# A nanobody against Halomonas dihydrofolate reductase

Target, dihydrofolate reductase from Halomonas: MKITAIAAVGRNWELGRNNDLIWKMPEDMRHFKQTTEHHAVLMGRKTYESIGKPLPNRRNYILASGGSIFTTEWNRVGSIEVALENAERSMVDHLFVIGGAQVYKQVIESALCHEIILTYIHDTAADADTFFPTWTASPITSMSTANR

Starting nanobody (VHH): QVQLVESGGGSVQAGGSLRLSCAASGSISNIEKMGWFRQAPGKEREGVAALRVRDGNTYYANSVKGRFTVSLDNAKNTVYLQMNSLKPEDTALYYCAASLRGGYDTPVDNGWDYWGQGTQVTVSA

Folding the sequences together gives this model.
């Protein structure tokens, strides 16, 4: 199973402000859909609340405390390890980590991430309160960027 | 709608081989993935092998890598599971499943929308 972190970031790695995404561009939404559709997505509770519903045509994992629940529409998981185990059992070929910053950090620092896909937004947000984590080493074997 | 019909199940001794077939019919132009799952008595259903129709890309459970091969015959709309070096632990009811390309508002049933009835595989020690 391939694990990819996918995000839109500002020039200073800005992700979010006041529990909401700063960068919401229609072109990014289309690329995000085309890239993640028919695969799986892993997100934190705050990111799920911001989206408001499970993303259609994808297997949804929501990282939250309070034990694991598996349904036909979404899956709550108590840990990343539980998400990975369930995804393997379910024949997931590609898992996309879609935020927030805590989930990105956990996947990258635990050496689970194989790939990072960034959409670079040519702008800044001085009031940003969440940022994409930095990384310095393996096992990330590929990185792709696009300018906006 | 998609209909899935499995065949090729049976009994075999350990080290033997079986080939499962799954014929797809109905509205099959929207199939994104086809795959094989299995369920042993008292265990959760688990994925075995899958194939993405558009590019033929394949993926396998770690327990079957190097022993099982999934393949697609586009002309027959049939997915196969070649099972070699079979072990008693491979004994299960084997299901064919299909995942549809987008355009449905149906629940994402772990990403698998249609299921066959299953075919029994029994591997004797």
């Amino acid at each position: 199973m391939k694990i990819t972190a996918i995000a839109a970031v500002g020039r200073n790695w800005e992700l979010g402000r006041n529990n909401d995404l700063i960068w919401k561009m229609p072109e990014d939404m289309r690329h995000f859909k085309q890239t993640t559709e028919h695969h799986a997505v892993l997100m934190g509770r705050k990111t799920y609340e911001s989206i408001g519903k499970p993303l259609p045509n994808r297997r949804n994992y929501i990282l939250a405390s309070g034990g694991s629940i598996f349904t036909t529409e979404w899956n709550r998981v108590g840990s990343i390890e539980v998400a990975l185990e369930n995804a393997e059992r379910s024949m997931v070929d590609h898992l996309f980590v879609i935020g927030g910053a805590q989930v990105y950090k956990q996947v990258i620092e635990s050496a689970l991430c194989h790939e990072i896909i960034l959409t670079y937004i040519h702008d800044t947000a001085a009031d940003a309160d969440t940022f994409f984590p930095t990384w310095t080493a393996s096992p990330i074997t590929s990185m792709s960027t696009a300018n906006r | 709608q998609v209909q899935l019909v499995e065949s090729g199940g049976g009994s075999v001794q350990a080290g033997g081989s079986l080939r499962l077939s799954c014929a797809a019919s109905g509205s099959i132009s929207n199939i994104e993935k086809m795959g094989w799952f299995r369920q042993a008595p008292g265990k959760e259903r688990e994925g075995v092998a899958a194939l993405r129709v558009r590019d033929g890309n394949t993926y396998y459970a770690n327990s079957v890598k190097g022993r099982f091969t999934v393949s697609l015959d586009n002309a027959k709309n049939t997915v196969y599971l070649q099972m070699n070096s079979l072990k008693p632990e491979d004994t299960a009811l084997y299901y064919c499943a299909a995942s549809l390309r987008g355009g449905y508002d149906t629940p994402v049933d772990n990403g698998w929308d249609y299921w066959g009835q299953g075919t029994q595989v029994t591997v004797s020690a």

Residues are numbered sequentially along each chain, without an antibody numbering scheme. The site on the target includes loop residues His38 and His39, the stretches Pro54 to Asn60 and Thr71 to Asn75, and helical Arg89 and Ser90 with the loop that follows, Met91 to Asp93. The binder meets it with all three CDR loops and part of its framework.

Every structure and binding effect here is computed rather than measured. Each design adds substitutions to the reference, the best design so far, and is compared with it.

## Design 1

Q: What do D109Y and W112I, both in CDR3, do to the starting nanobody?

A: The pair is predicted to impair binding severely. Binder Asp109 only grazes target Thr72, whereas Trp112 hydrogen-bonds to the backbone of target Ser90. Isoleucine cannot supply that side-chain bond, a plausible cost, but the variant has no reliable pose and neither substitution is tested alone. Both are dropped.

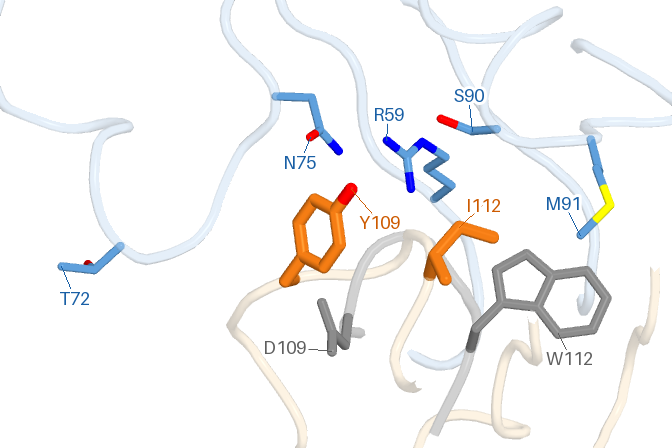
D109Y and W112I with target Arg59, Thr72 and Ser90; in close-ups, old side chains are gray, new ones orange and target residues blue. In every panel, a dashed line is a polar contact in that particular model; some don't hold up in repeat predictions, and the text doesn't count them.

## Design 2

Q: How does N110D in CDR3 fare?

A: This design is far less likely to bind, by the model. Binder Asn110 lies against target Arg59 and hydrogen-bonds to it through its own backbone. Aspartate might seem a natural partner for arginine, yet no dependable pose emerges. The position may need asparagine's neutral amide, which can donate hydrogen bonds as well as accept them. Asn110 stays.

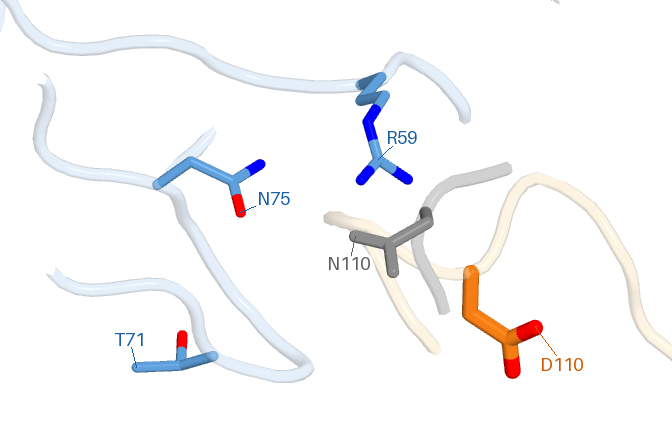
N110D with target Arg59, Thr71 and Asn75.

## Design 3

Q: What follows from K33I in CDR1?

A: The substitution is computed to be strongly unfavorable. Binder Lys33 hydrogen-bonds to the backbone of target His38. Branched, nonpolar isoleucine has no side-chain donor, which may explain why the variant cannot be placed with confidence. The starting design remains the reference.

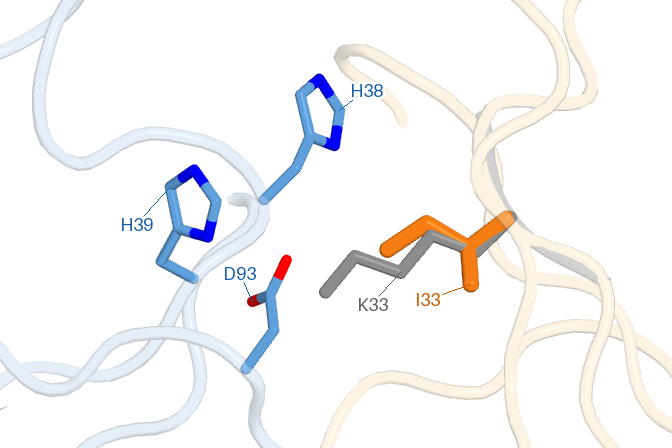
K33I laid onto the earlier design's pose, with target His38, His39 and Asp93.

## Design 4

Q: What is the effect of G111P in CDR3?

A: Predicted binding is about the same. Binder Gly111 has no lasting contact, while proline rests against target Ser90 in a shifted pose. Binder Thr106 and Pro107 gain hydrogen bonds to target Arg59, but binder Glu32, Lys33 and Arg101 lose their hold on target His38. The gains and losses appear to cancel, and Gly111 is kept.

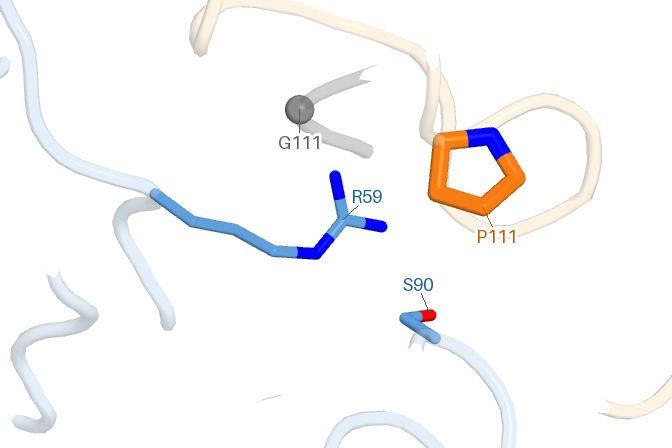
G111P with target Arg59 and Ser90, the old binder laid onto the new pose.

## Design 5

Q: How does G103E in CDR3 compare with the reference?

A: Affinity is expected to change little. Binder Gly103 just brushes target Asn57, and glutamate finds no consistent partner. The position seems peripheral enough to carry a charged side chain without profiting from it. The substitution is not kept.

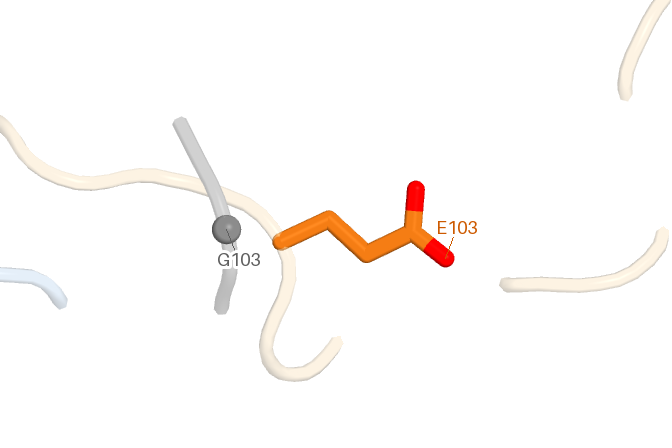
G103E, with no target residue close enough to be drawn.

## Design 6

Q: What do G103R and D109L in CDR3 do together?

A: They are predicted to improve binding. Binder Arg103 skims target Asn57, as glycine did. Leu109 retains a faint contact with target Thr72 and adds one with target Arg58. Elsewhere, binder Tyr59 gains a hydrogen bond to target Glu88. Such light local contacts do not explain the gain, and neither substitution can be credited alone. This design becomes the reference.

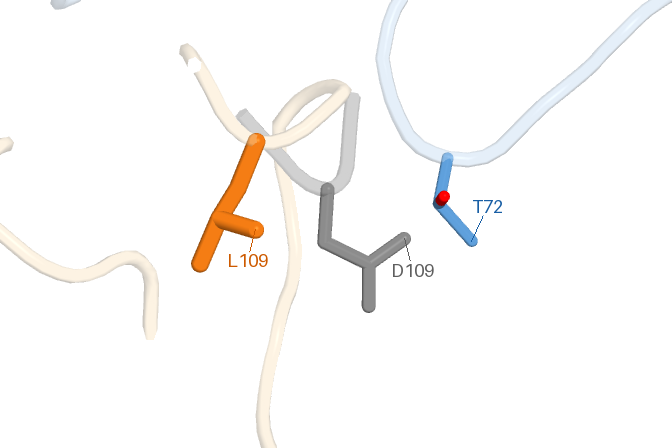
D109L with target Thr72.

## Design 7

Q: What happens with K33A in CDR1 and G111R in CDR3?

A: Binding becomes much less likely, by the model, and no trustworthy pose is found. In this reference, binder Lys33 only grazes target His38, and Gly111 has no regular partner. Alanine removes the lysine's reach and charge, while arginine may crowd the loop or repel nearby target Arg59. Either could be responsible, and both are discarded.

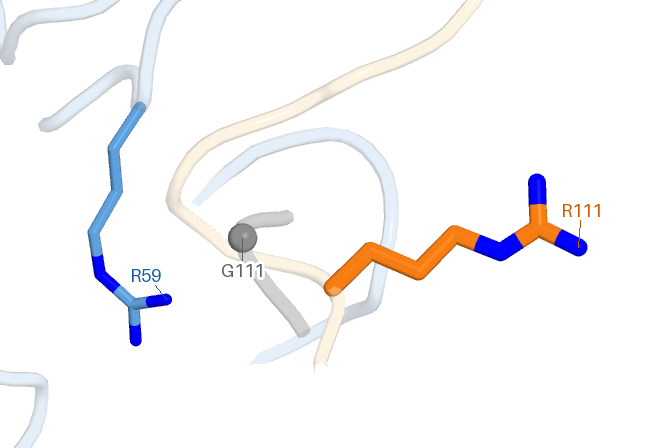
G111R with target Arg59.

## Design 8

Q: How does L109E in CDR3 fare?

A: It is expected to reduce affinity sharply, leaving the pose unresolved. Binder Leu109 makes only light contact with target Arg58 and Thr72, so lost contacts hardly account for this. Nor does charge alone, since the starting design has aspartate here. Perhaps the longer glutamate carries its charge into a less suitable spot. Leu109 stays.

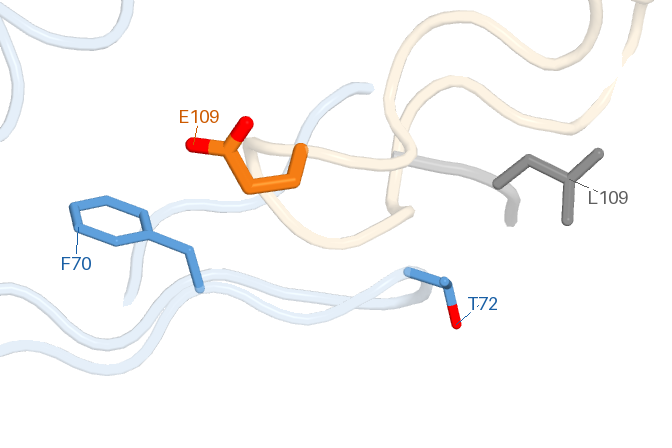
L109E laid onto the earlier design's pose, with target Phe70 and Thr72.

## Design 9

Q: What comes of combining R54K in CDR2 with N110D in CDR3?

A: The combination is computed to be unfavorable. Binder Lys54 loses arginine's faint contact with target His38. In the reference, binder Asn110 lies against target Arg59 and Thr72 and hydrogen-bonds to target Arg59, Thr71, Thr72 and Asn75. Aspartate keeps only its backbone bond to Arg59, and binder Tyr59 also lets go of target Glu88. Given design 2, N110D is the likelier cause. Neither substitution is kept.

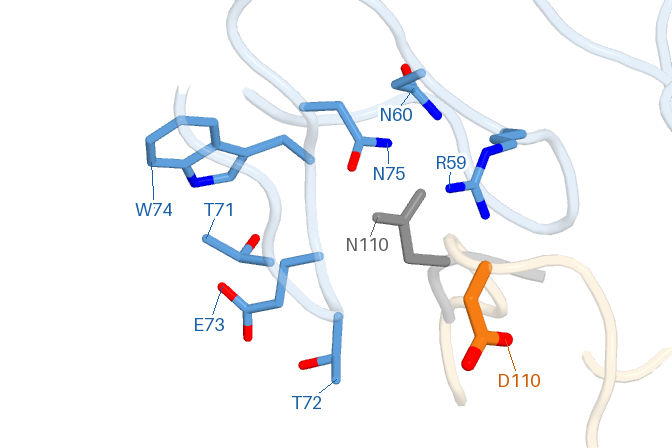
N110D with target Arg59, Thr71, Thr72 and Asn75.

## Design 10

Q: What is the effect of G102S in CDR3?

A: Serine is expected to enhance affinity. Binder Gly102 makes a backbone hydrogen bond to target Asn57, whereas Ser102 only brushes target Asn57 and His38. These contacts do not explain the improvement. Serine has less backbone freedom than glycine and may steady the loop. This design is the new reference.

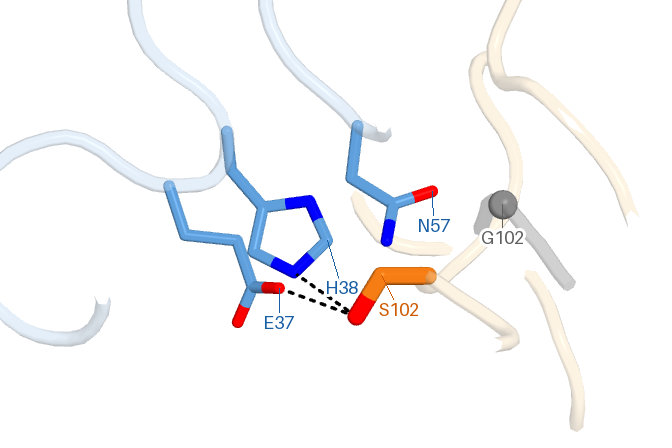
G102S with target Glu37, His38 and Asn57.

## Design 11

Q: What do L100T and N110W in CDR3 do together?

A: A large loss of binding is predicted, with no credible pose. Binder Leu100 has just a marginal contact with target His38, while Asn110 hydrogen-bonds to target Arg59, Thr71 and Asn75. Bulky tryptophan probably cannot fit that polar network, although a contribution from L100T cannot be excluded. The reference stands.

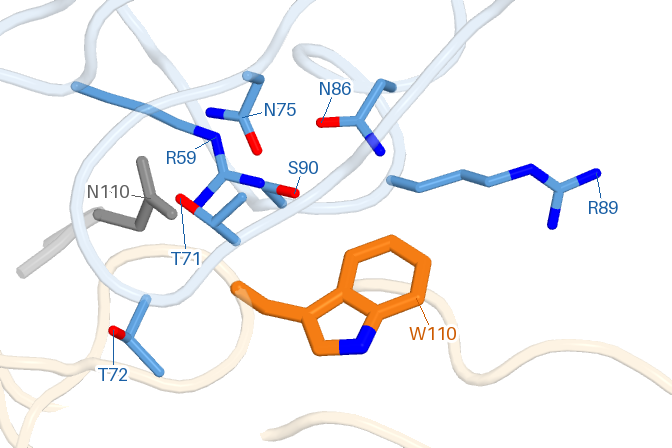
N110W laid onto the earlier design's pose, with target Arg59, Thr71, Thr72 and Asn75.

## Design 12

Q: How do D55S and Y59N in CDR2 compare with the reference?

A: This design is more likely to bind, by the model. Binder position 55 has no stable contact before or after. Binder Tyr59 lies across target Met1, Met91, Val92 and Asp93, hydrogen-bonding to target Glu88 and the Met1 backbone. The smaller Asn59 instead bonds to the Met91 backbone and rests against Asp93.

Binder Arg52 gains hydrogen bonds to target His39 and the His38 backbone, and recovers the salt bridge to target Asp93 seen at the start. Binder Lys33 loses its bond to the His38 backbone. Removing the ring or the nearby negative charge may help Arg52 settle, but the effects cannot be separated. Both substitutions enter the reference.

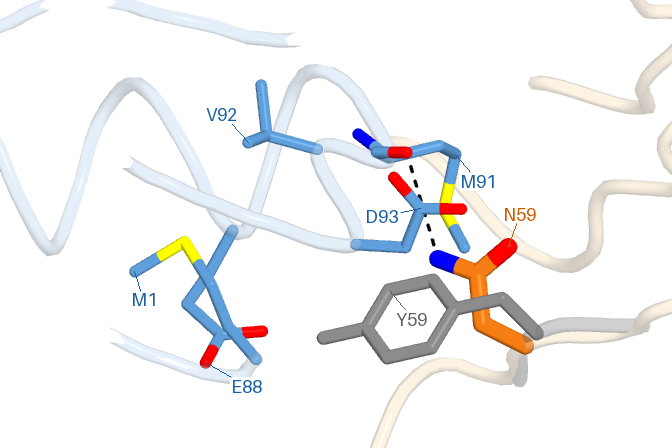
Y59N with target Met1, Glu88, Met91, Val92 and Asp93.

## Design 13

Q: What follows from N59K in CDR2 and P107G in CDR3?

A: The pair is computed to be roughly neutral. Binder Lys59 gives up the bond to the target Met91 backbone, forms a salt bridge with target Glu88, and lies along target Met91, Val92 and Asp93. Binder Pro107 sits against target Glu73, which glycine scarcely reaches. A gain may offset a loss, or both changes may matter little. Neither is carried forward.

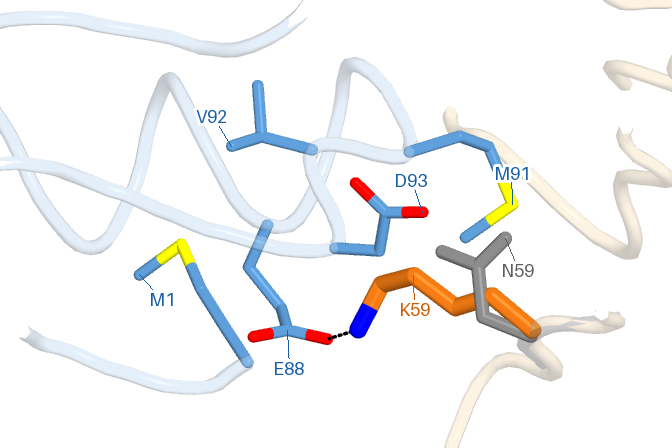
N59K with target Glu88, Met91, Val92 and Asp93.

## Design 14

Q: How does L100D in CDR3 fare?

A: It is predicted to impair binding. Binder Leu100 merely grazes target His38, and aspartate has no persistent contact. The pose shifts: binder Tyr104 comes to rest on target Asn57, while binder Asn110 loses its bond to the target Thr71 backbone and its contact with target Thr72 and Trp74. Leucine may therefore help position CDR3, and it is retained.

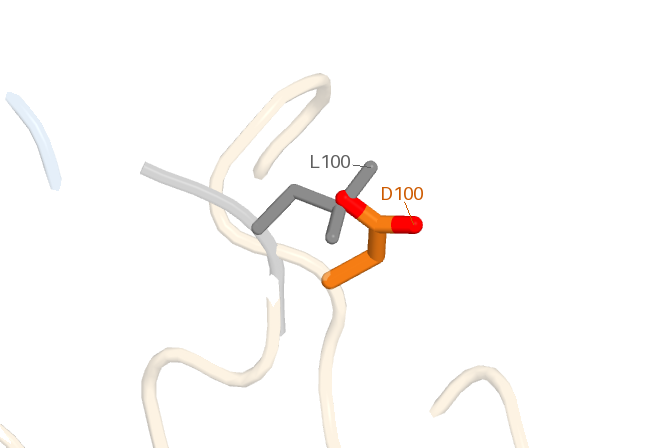
L100D, with no target residue close enough to be drawn.

## Design 15

Q: What is the effect of S102T in CDR3?

A: Binding is about equally likely, by the model. Serine and threonine at binder position 102 both touch target Asn57 lightly. The added methyl group seems to be accommodated without contributing anything, so Ser102 remains.

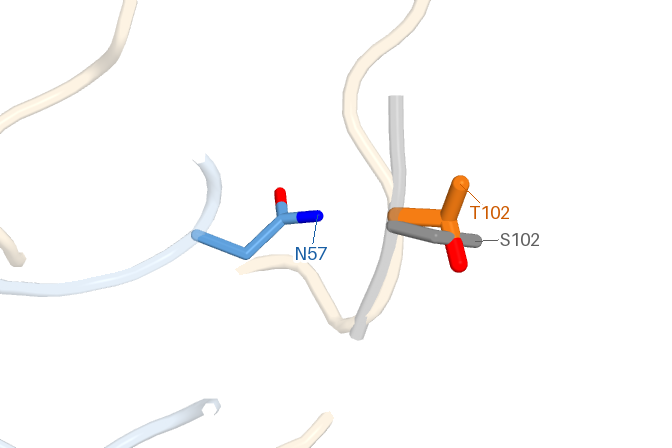
S102T with target Asn57.

## Design 16

Q: What happens with A50R in CDR2 and N110R in CDR3?

A: They are expected to reduce affinity greatly, and the variant has no reliable placement. Binder Ala50 sits against target Met91. Binder Asn110 nestles among target Arg59, Thr72, Glu73 and Trp74, with hydrogen bonds to target Arg59, Asn60, Thr71, Thr72 and Asn75. A long, charged arginine could plausibly disrupt either close fit, so the blame cannot be assigned. Both are dropped.

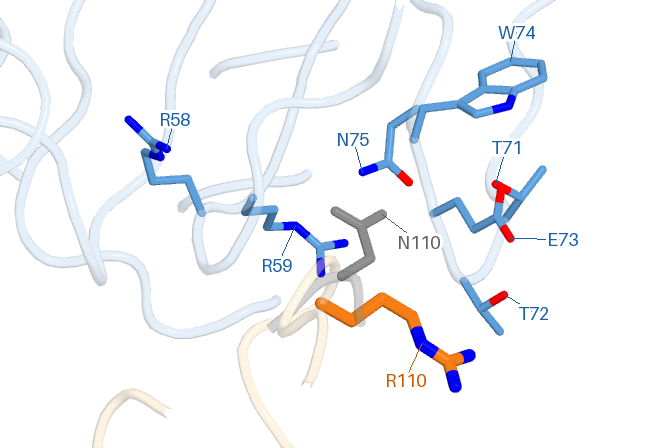
N110R with target Arg59, Thr71, Thr72, Trp74 and Asn75.

## The best design

Design 12 is the best overall, carrying D55S, Y59N, G102S, G103R and D109L. It is far more likely to bind than the starting nanobody, by the model, and its interface is predicted with confidence.

Final sequence: QVQLVESGGGSVQAGGSLRLSCAASGSISNIEKMGWFRQAPGKEREGVAALRVRSGNTNYANSVKGRFTVSLDNAKNTVYLQMNSLKPEDTALYYCAASLRSRYDTPVLNGWDYWGQGTQVTVSA

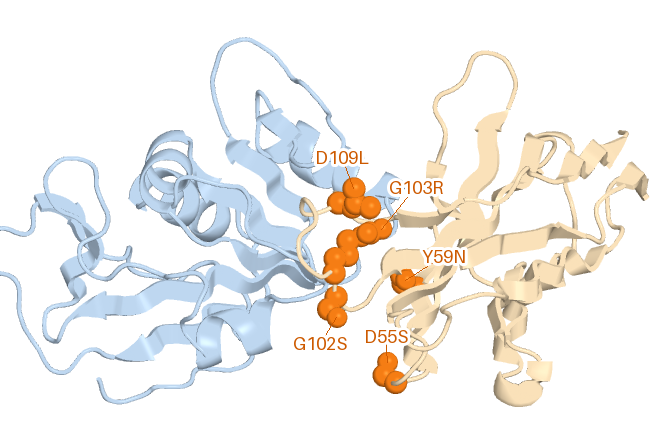
The whole final complex, with the target pale blue, the binder pale orange and side chains that differ from the start as orange spheres.

## What this target wants from a binder

Above all, the predictions favor asparagine at binder position 110, where a compact, neutral amide suits the polar groups around target Arg59, Asn60 and Thr71 to Asn75. Every design that replaces it is computed to be unfavorable, though only aspartate is tested alone. Beside it, nonpolar binder Pro107 meets target Glu73, and Val108 meets target Leu55 and Pro56.

Around target Arg89 to Met91, the favored design keeps aromatic binder Phe37, small Ala50, a backbone hydrogen bond from Gly47, and Trp112 bonded to the Ser90 backbone. Positively charged binder Arg52 links target His38, His39 and Asp93, while binder Glu32 and Arg101 lie against His38. Binder position 59 appears to accept varied side chains capable of hydrogen bonding, with asparagine in the best design.

At the binder's margins, the predictions favor serine or threonine at 102, leucine at 100, and Arg103 together with Leu109. They argue against acidic substitutions at 100 and 110, glutamate at 109 and isoleucine at 33, and more tentatively against bulky residues at 50 and 110. Even a residue that hardly touches this target can strongly affect predicted binding.